# Sequential edits to a minibinder against an ArsR/SmtB family transcription factor

The target is an ArsR/SmtB family transcription factor from Williamsia.

Target sequence: METSIPRDVLADFGAALSDPVRAEILLALRFGPSNPSELARRLSVTRQSVTKHLARLSQSGVVVVSSHSGQHQHALADPHFGRLLNDLADMMVAVRPPDTQV

Starting binder, the first parent: SGLSEAEKAELRELFATARTFARANPHLSAEEALEIALGDGSVAMPAQLSESEIRQLIEESADPDTTEEEVEQLLAGSLAIVRKYHQ

Modelled complex:
Amino acid sequence: METSIPRDVLADFGAALSDPVRAEILLALRFGPSNPSELARRLSVTRQSVTKHLARLSQSGVVVVSSHSGQHQHALADPHFGRLLNDLADMMVAVRPPDTQV
Amino acid sequence: SGLSEAEKAELRELFATARTFARANPHLSAEEALEIALGDGSVAMPAQLSESEIRQLIEESADPDTTEEEVEQLLAGSLAIVRKYHQ
């Protein structure tokens, strides 16, 4: 029986975010479920690239996949991830507000 | 069946992607994980691939944690997809 303690949970989440395309996918999913073709069009990347990144995000537990009538939809595993991403983005703007501090 | 090295590399990447989906989503069959890796109803694997060619590509795509069970599941799922296109 494997230990259930997620000692590297934060590191796994950071690794999931470290790729710019994966970060953009997560940001797009804040607005609801999507599919690889739609994400590829919106992000101007190949569908194959999106699919590989979605697999990585599923592996980290931040994205889930469901099937409906033979179509596959990808969504954030929990709406809390969307709020976390919003808070992170807001914090990074507040820490580095180049226009207002210089 | 005469696949280029580029086509073989794409299939190895397909199998690795499907394995990742299957590991992350235990409710999915290997066939479903392969369909996700292929994309939104894209054409399945080339119909000309033999069982032994598919197995070899799956094995070549393996990572250090890949099990024989995972290989057999991906092979069975691949053959099911190929059979759909031989109707």
């Amino acid at each position: 029986m494997e230990t259930s303690i997620p000692r590297d949970v934060l590191a796994d989440f950071g690794a999931a975010l470290s790729d710019p395309v994966r970060a953009e996918i997560l940001l797009a999913l804040r607005f609801g479920p999507s599919n690889p073709s739609e994400l590829a069009r919106r992000l101007s990347v190949t569908r194959q690239s999106v699919t590989k990144h979605l697999a990585r995000l599923s592996q980290s537990g931040v994205v889930v996949v469901s099937s409906h009538s033979g179509q596959h939809q990808h969504a954030l595993a929990d709406p809390h991830f969307g709020r976390l991403l919003n808070d992170l983005a807001d914090m990074m703007v507040a820490v580095r507000p180049p226009d207002t501090q210089v | 069946s005469g696949l280029s090295e580029a086509e073989k590399a794409e299939l190895r990447e397909l199998f690795a992607t499907a394995r990742t989906f299957a590991r992350a989503n235990p409710h999915l069959s290997a066939e479903e994980a392969l369909e996700i890796a292929l994309g939104d109803g894209s054409v399945a694997m080339p119909a000309q691939l033999s069982e032994s060619e598919i197995r070899q590509l799956i094995e070549e795509s393996a990572d250090p944690d890949t099990t024989e069970e995972e290989v057999e599941q991906l092979l069975a799922g691949s053959l099911a997809i190929v059979r759909k296109y031989h109707q």

The structures described here are models, and the outcomes are computed comparisons of predicted interfaces, not measured affinities.

## E13W

E to W at position 13, in helix 1 of the binder, made the modelled interaction plainly weaker than the parent's. In the parent, E13 lay against the target's K52 and formed a salt bridge with it. W13 rested on the target's Q48 instead, and the binder's F21 no longer packed against T51. The likely cost is the lost negative charge, which a bulky, uncharged ring cannot replace opposite a lysine. The parent was kept.

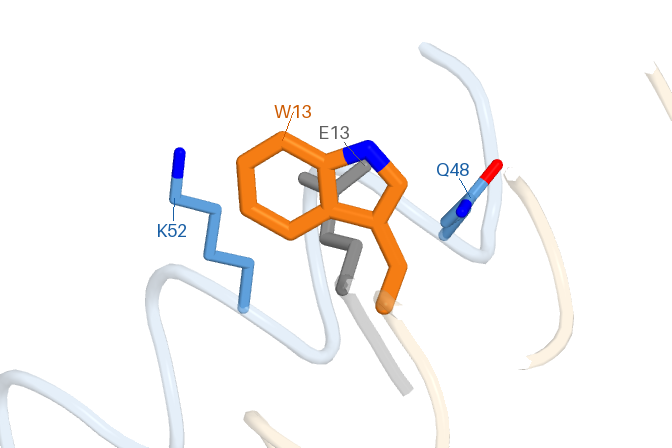
Close-up of E13W, with the old side chain in gray, the new one in orange, and target residues Q48 and K52 in blue. Throughout, dashed lines are the polar contacts of just the one model drawn; only those that persist from model to model count as bonds in the text.

## A24K, N25Q and G39L

Three edits were made together: A to K at position 24, N to Q at position 25 and G to L at position 39. The mutant's modelled interaction was far weaker. In the parent, A24 at the end of helix 1 packed against the target's S58, N25 in the following loop packed against V65, and G39 came only marginally near R47. None of the new side chains was placed reliably, so their contacts cannot be read. Longer side chains at all these positions may have been hard to fit, but the trial does not show which edit did the damage. None was carried forward.

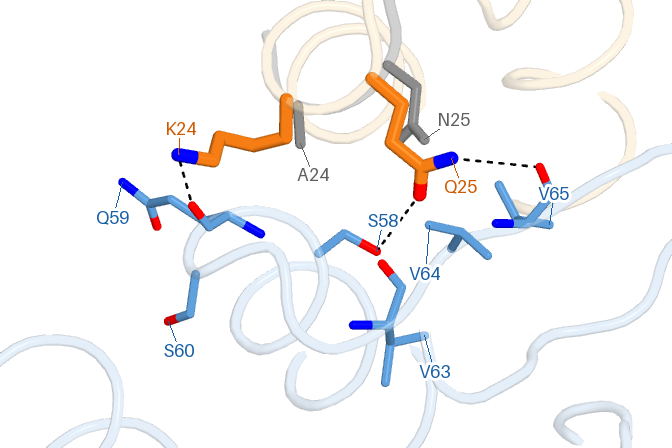
Close-up of A24K and N25Q, with target residues S58, Q59, S60, V63, V64 and V65.

## A24S

A to S at position 24, tried alone, left the modelled interaction essentially unchanged. S24 still packed against the target's S58, and its side chain added a hydrogen bond to the backbone of Q59. Nearby, the binder's N25 gained a hydrogen bond to the backbone of V65. Serine is nearly as small as alanine, which probably explains why it was tolerated; why the added hydrogen bonds brought no predicted gain is not clear from the contacts. The parent kept its alanine.

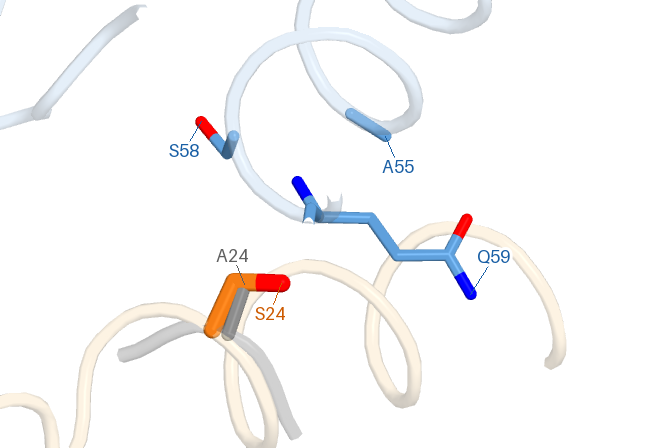
Close-up of A24S, with target residues A55, S58 and Q59.

## I36K

I to K at position 36, in helix 2, is expected to hurt binding badly: the modelled interaction became far weaker. I36 had packed against V65 and H72, which lie in the target's strands. The model gave no dependable position for K36. A plausible reason is that a charged side chain is a poor substitute for a greasy one beside a valine. The parent stayed as it was.

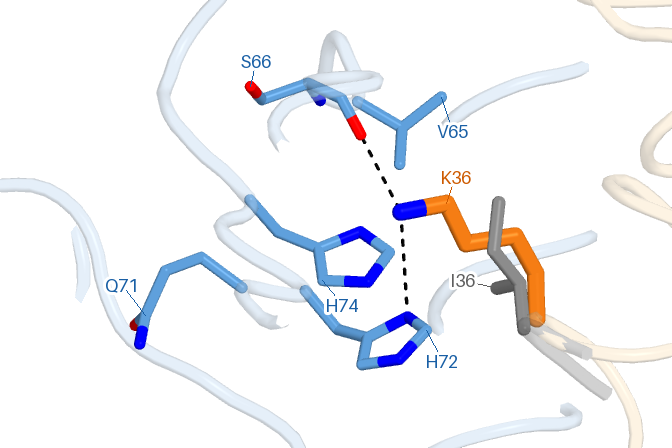
Close-up of I36K, with target residues V65, S66, Q71, H72 and H74.

## E13M

E to M at position 13 weakened the modelled interaction plainly. Methionine is flexible and fairly long, but it has no charge. The parent's packing and salt bridge with the target's K52 were reduced to a glancing contact with that same lysine. As with tryptophan here, the loss of the negative charge is the likeliest explanation. Glutamate remained at position 13.

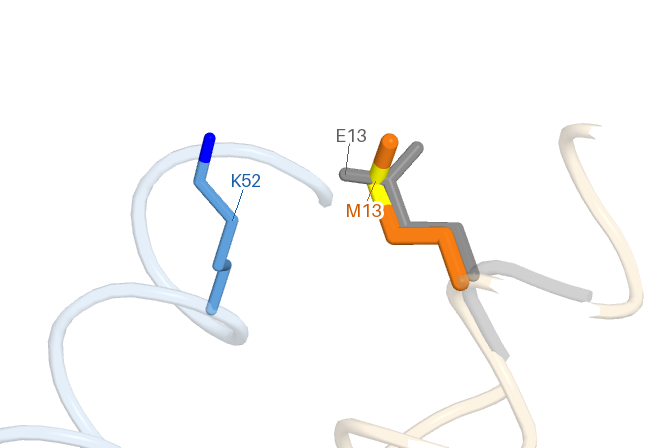
Close-up of E13M, with target residue K52.

## I36F

I to F at position 36 produced a far weaker modelled interaction. Unlike lysine, phenylalanine keeps the hydrophobic character of the parent's isoleucine, which packed against the target's V65 and H72. Its ring is larger and flat, however, and the model could not settle where it belonged. The inference is that this site wants a side chain of isoleucine's size as well as its greasiness. The edit was dropped.

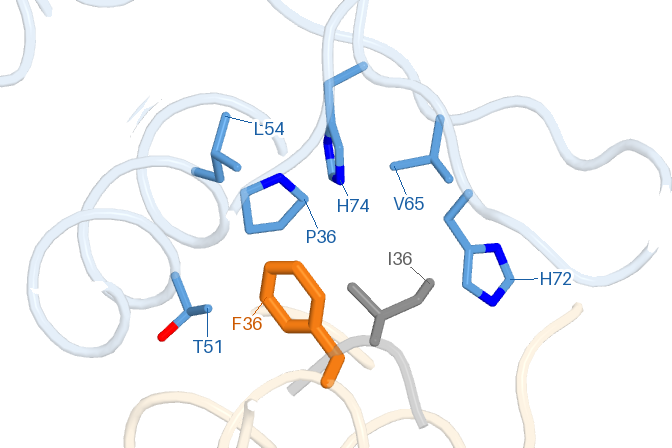
Close-up of I36F, with target residues P36, T51, L54, V65, H72 and H74.

## E13S, L28V and E32I

This mutant combined E to S at position 13, L to V at position 28 and E to I at position 32. Its modelled interaction was far weaker than the parent's. Before the edits, E13 held its salt bridge with the target's K52, while L28 in the loop after helix 1 and E32 in helix 2 made only light contact with V65 and H72 respectively. All the replacements were modelled without a trustworthy placement. Losing the charge at position 13 may have contributed, but the separate effects cannot be told apart. The parent was unchanged.

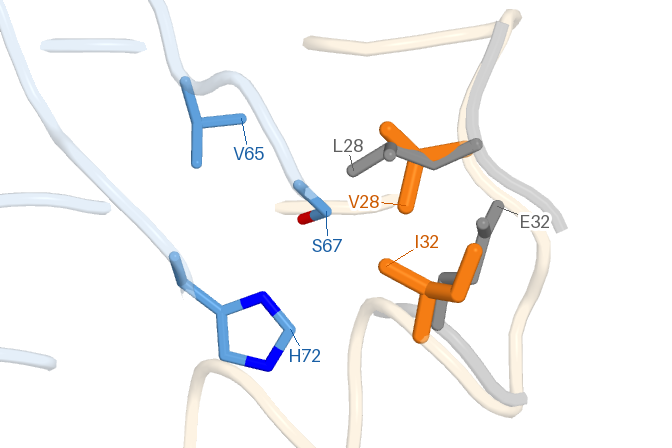
Close-up of L28V and E32I, with target residues V65, S67 and H72.

## L28H, E32P and E35D

L to H at position 28, E to P at position 32 and E to D at position 35 were introduced together, and the modelled interaction became far weaker. In the parent, L28 lightly touched the target's V65, and E32 and E35 lightly touched H72. The new side chains had no clear positions in the model. Proline tends to disrupt helices, so P32 within helix 2 is a reasonable suspect, though not an isolated one. All the edits were discarded.

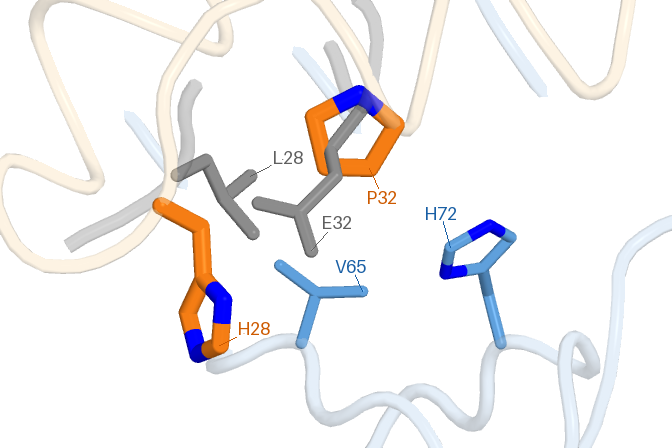
Close-up of L28H and E32P, with the mutant laid onto the earlier design's pose and target residues V65 and H72 drawn.

## A24L, L38A and G39Y

The edits here were A to L at position 24, L to A at position 38 and G to Y at position 39. Together they gave a far weaker modelled interaction. The parent's A24 packed against the target's S58, the backbone of L38 made a hydrogen bond to R47, and G39 sat at the fringe of R47. After the edits, the model was unsure of every one of these positions. Extra bulk at positions 24 and 39 may have been difficult to accommodate, yet no single edit can be blamed. The parent was retained.

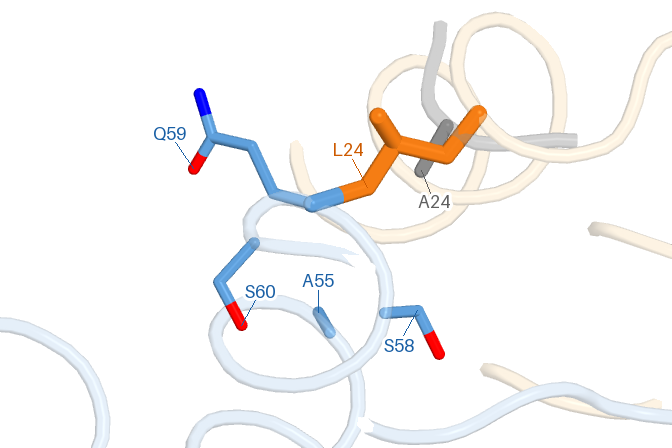
Close-up of A24L, with target residues A55, S58, Q59 and S60.

## E32R

E to R at position 32, in helix 2, made the modelled interaction plainly weaker. E32 had been in only slight contact with the target's H72, and R32 could not be placed with confidence. The edit swapped a negative charge for a positive one, which may suit the surroundings of this histidine less well. With so light a contact to begin with, that reading is tentative. Glutamate was kept.

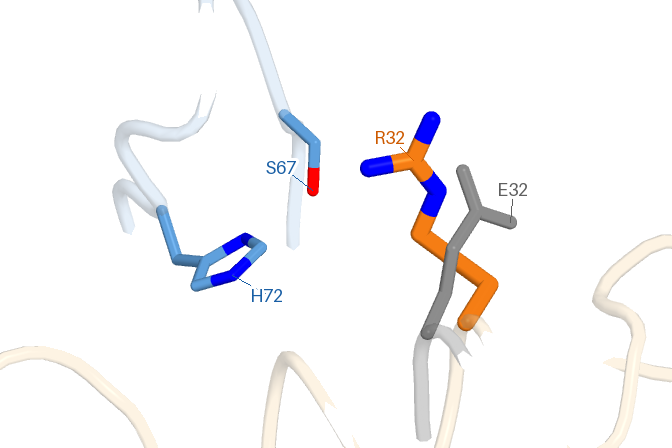
Close-up of E32R, with target residues S67 and H72.

## M45E

M to E at position 45, in helix 3, made the modelled interaction stronger. Neither side chain had a lasting contact with the target. Elsewhere, the backbone of the binder's A37 gained a hydrogen bond to T51, while F21 lost its packing on T51 and N25 its packing on V65. These mixed changes do not explain the predicted gain. M45E was carried forward, and the mutant became the new parent.

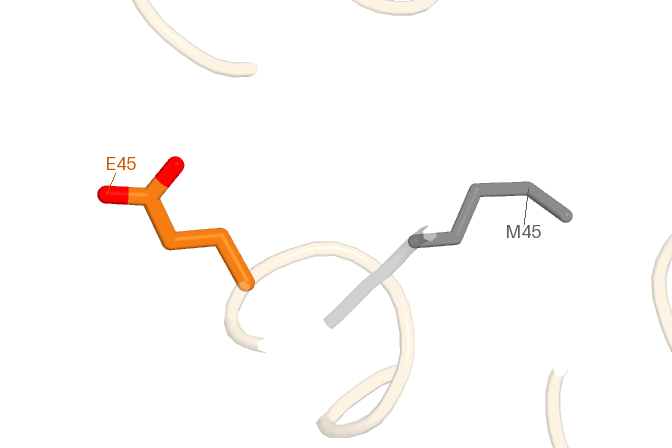
Close-up of M45E, with the old binder laid onto the new pose and no target residue near enough to be drawn.

## E13F, L28F and E35F

Phenylalanine was placed at three positions in the new parent: E to F at position 13, L to F at position 28 and E to F at position 35. The modelled interaction was far weaker. F13 packed against the target's Q48 and K52, but the salt bridge to K52 was gone. F28 packed against V65, where leucine had touched only lightly, and F35 kept a slight contact with H72. Added aromatic surface evidently did not make up for whatever was lost, possibly including the charge at position 13. The joint trial cannot divide the blame, and the parent stood.

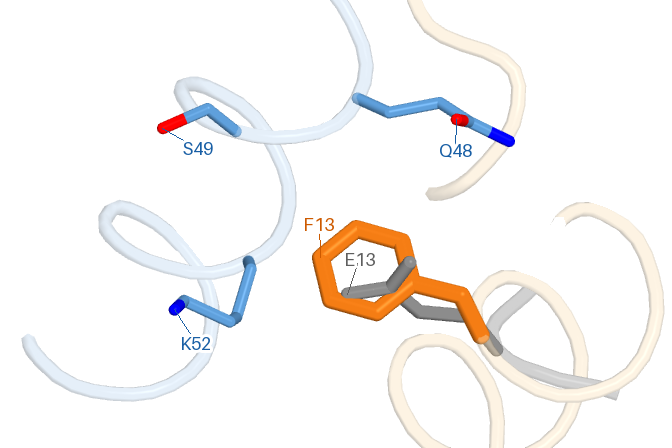
Close-up of E13F, with target residues Q48, S49 and K52.

## E68P

E to P at position 68, in helix 5, left the modelled interaction about the same. This position had no steady contact with the target before or after the edit, which fits the small effect. The result says little about interface chemistry. The edit was not carried forward.

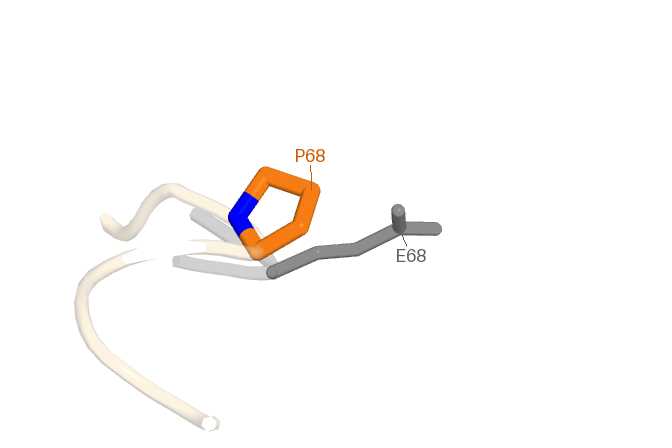
Close-up of E68P, with no target residue near enough to be drawn.

## T17K

T to K at position 17, in the middle of helix 1, is expected to hurt binding severely, as the modelled interaction became far weaker. The parent's T17 packed against the target's T51. K17 had no well-defined position in the model. Lysine is much longer than threonine and carries a positive charge, so it probably could not take over this close contact. Threonine was retained.

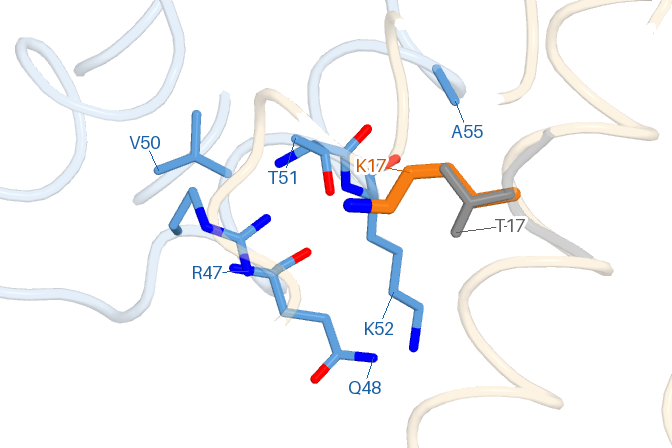
Close-up of T17K, with the mutant laid onto the earlier design's pose and target residues R47, Q48, V50, T51, K52 and A55 drawn.

## E10G

E to G at position 10, near the start of helix 1, plainly weakened the modelled interaction. E10 had packed against the target's Q48, and G10 made no lasting contact. The backbone hydrogen bond from the binder's A37 to T51 also disappeared. Glycine has no side chain with which to cover Q48, a likely part of the loss. The parent kept its glutamate.

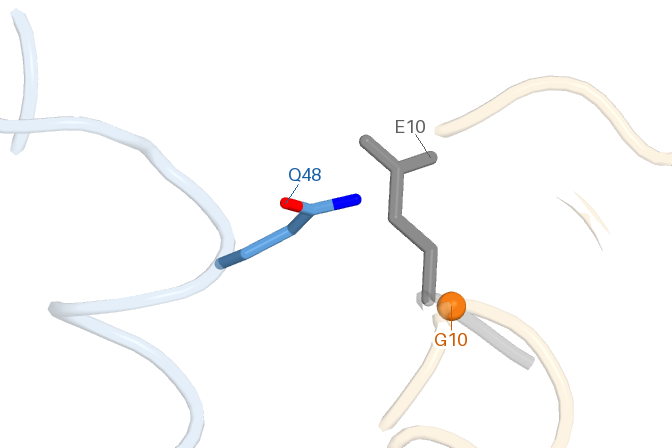
Close-up of E10G, with target residue Q48.

## E32Y

E to Y at position 32 gave a far weaker modelled interaction. In this parent, E32 had no steady contact with the target, and Y32 was not modelled in any reliable position. Tyrosine, like arginine before it, removed the acidic group, and it also brought in a large ring. Either change might matter, but the contacts do not settle the question. The edit was rejected.

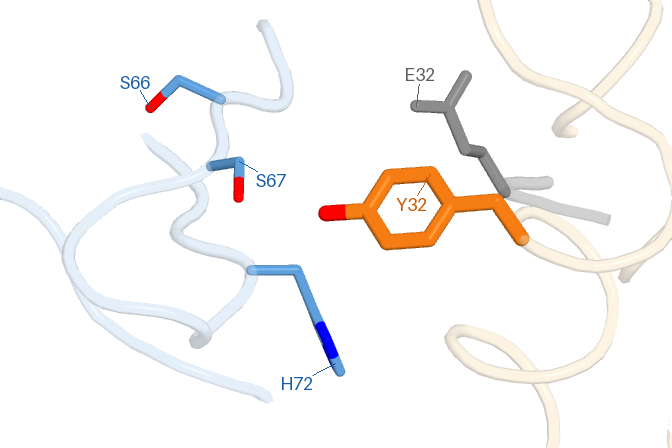
Close-up of E32Y, with target residues S66, S67 and H72.

## L14Q

L to Q at position 14, in helix 1, made the modelled interaction stronger. L14 had no steady contact with the target, whereas Q14 packed against Q48. F21 again packed on T51 and N25 on V65, and the side chain of H27 gained a hydrogen bond to the backbone of V65. In exchange, I36 lost its packing on V65, and the backbone hydrogen bonds from A37 to T51 and from L38 to R47 were lost. A polar side chain probably suits the polar Q48 better than leucine does. L14Q joined M45E in the new parent.

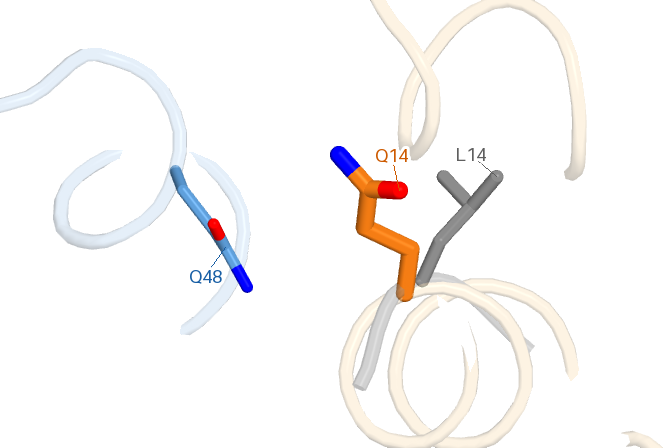
Close-up of L14Q, with target residue Q48.

## T17S

T to S at position 17 made the modelled interaction plainly weaker. T17 had packed against the target's T51, while S17 only skimmed T51, K52 and A55. The binder's N25 gained a hydrogen bond to the backbone of V65, but Q14 lost its packing on Q48. Serine keeps threonine's hydroxyl and lacks its methyl group, so that small piece of hydrophobic surface seems to matter here. Threonine stayed in place.

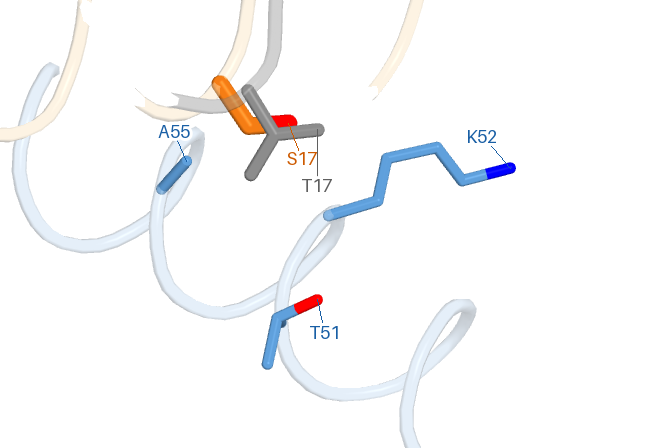
Close-up of T17S, with target residues T51, K52 and A55.

## E10D, F21L and P64E

E to D at position 10, F to L at position 21 and P to E at position 64 were made together, and the modelled interaction became stronger. D10 preserved what E10 had done: packing against the target's Q48 and a hydrogen bond to it from the binder's backbone. L21 packed only on A55, whereas F21 had also reached T51, L54 and H74. Position 64, in a loop, had no steady target contact either way. E13 newly packed on Q48, and N25 gained a hydrogen bond to the backbone of V65. These gains may have helped, but the credit cannot be assigned to any one edit. All three were carried forward.

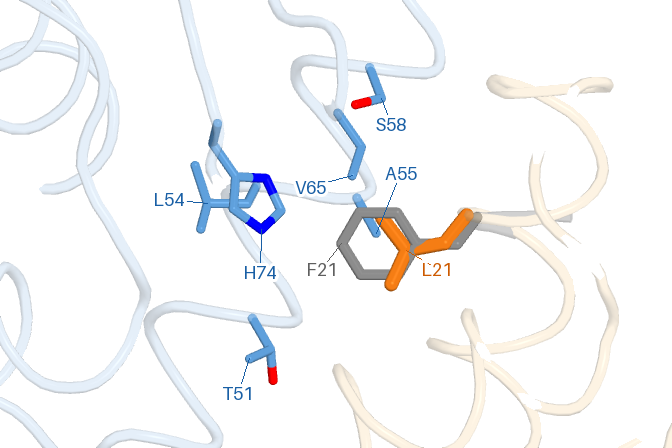
Close-up of F21L, with target residues T51, L54, A55, S58, V65 and H74.

## Final design

The last mutant was the best design overall, carrying M45E, L14Q, E10D, F21L and P64E. Its modelled interaction was far stronger than the starting design's.

Final binder sequence: SGLSEAEKADLREQFATARTLARANPHLSAEEALEIALGDGSVAEPAQLSESEIRQLIEESADEDTTEEEVEQLLAGSLAIVRKYHQ

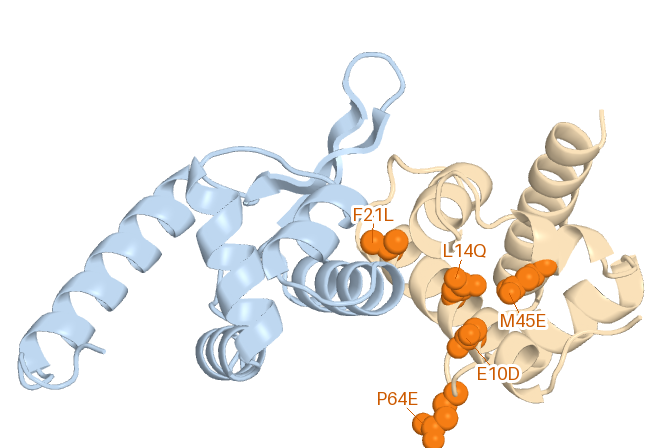
The whole final complex, with the target in pale blue, the binder in pale orange, and the side chains that differ from the start shown as orange spheres.

## What this target wants from a binder

The predictions favored a helix 1 that presents acidic and polar side chains to the target's Q48 and K52. Position 13 calls for glutamate: in the final model it packed on Q48, hydrogen-bonded to it and formed a salt bridge with K52. Uncharged W and M were each expected to hurt there, and S and F appeared only in mutants that fared badly. Glutamine at position 14 suited Q48. Position 10 needs a side chain, since glycine was unfavorable; aspartate was accepted within a successful combination, though its own effect is unknown.

Further along helix 1, the interface becomes tighter. Threonine was preferred at position 17, against T51, over both the smaller serine and the long, charged lysine. Position 24, beside S58, accepted alanine or serine; K and L occurred only in failed combinations, so avoiding bulk there is a cautious inference. Leucine at position 21 was compatible with the best design, but was never separated from its companion edits.

Around the target's V65 and H72, isoleucine at position 36 was strongly favored, and both a charged lysine and a larger aromatic ring are best avoided. N25 and L28 also packed on V65 in the final model, but their replacements were tested only in groups. Glutamate was the safest choice at position 32, near H72, for reasons the contacts leave uncertain.

Finally, M45E was predicted to help without touching the target. Positions outside the interface can therefore matter, even when the model does not show why.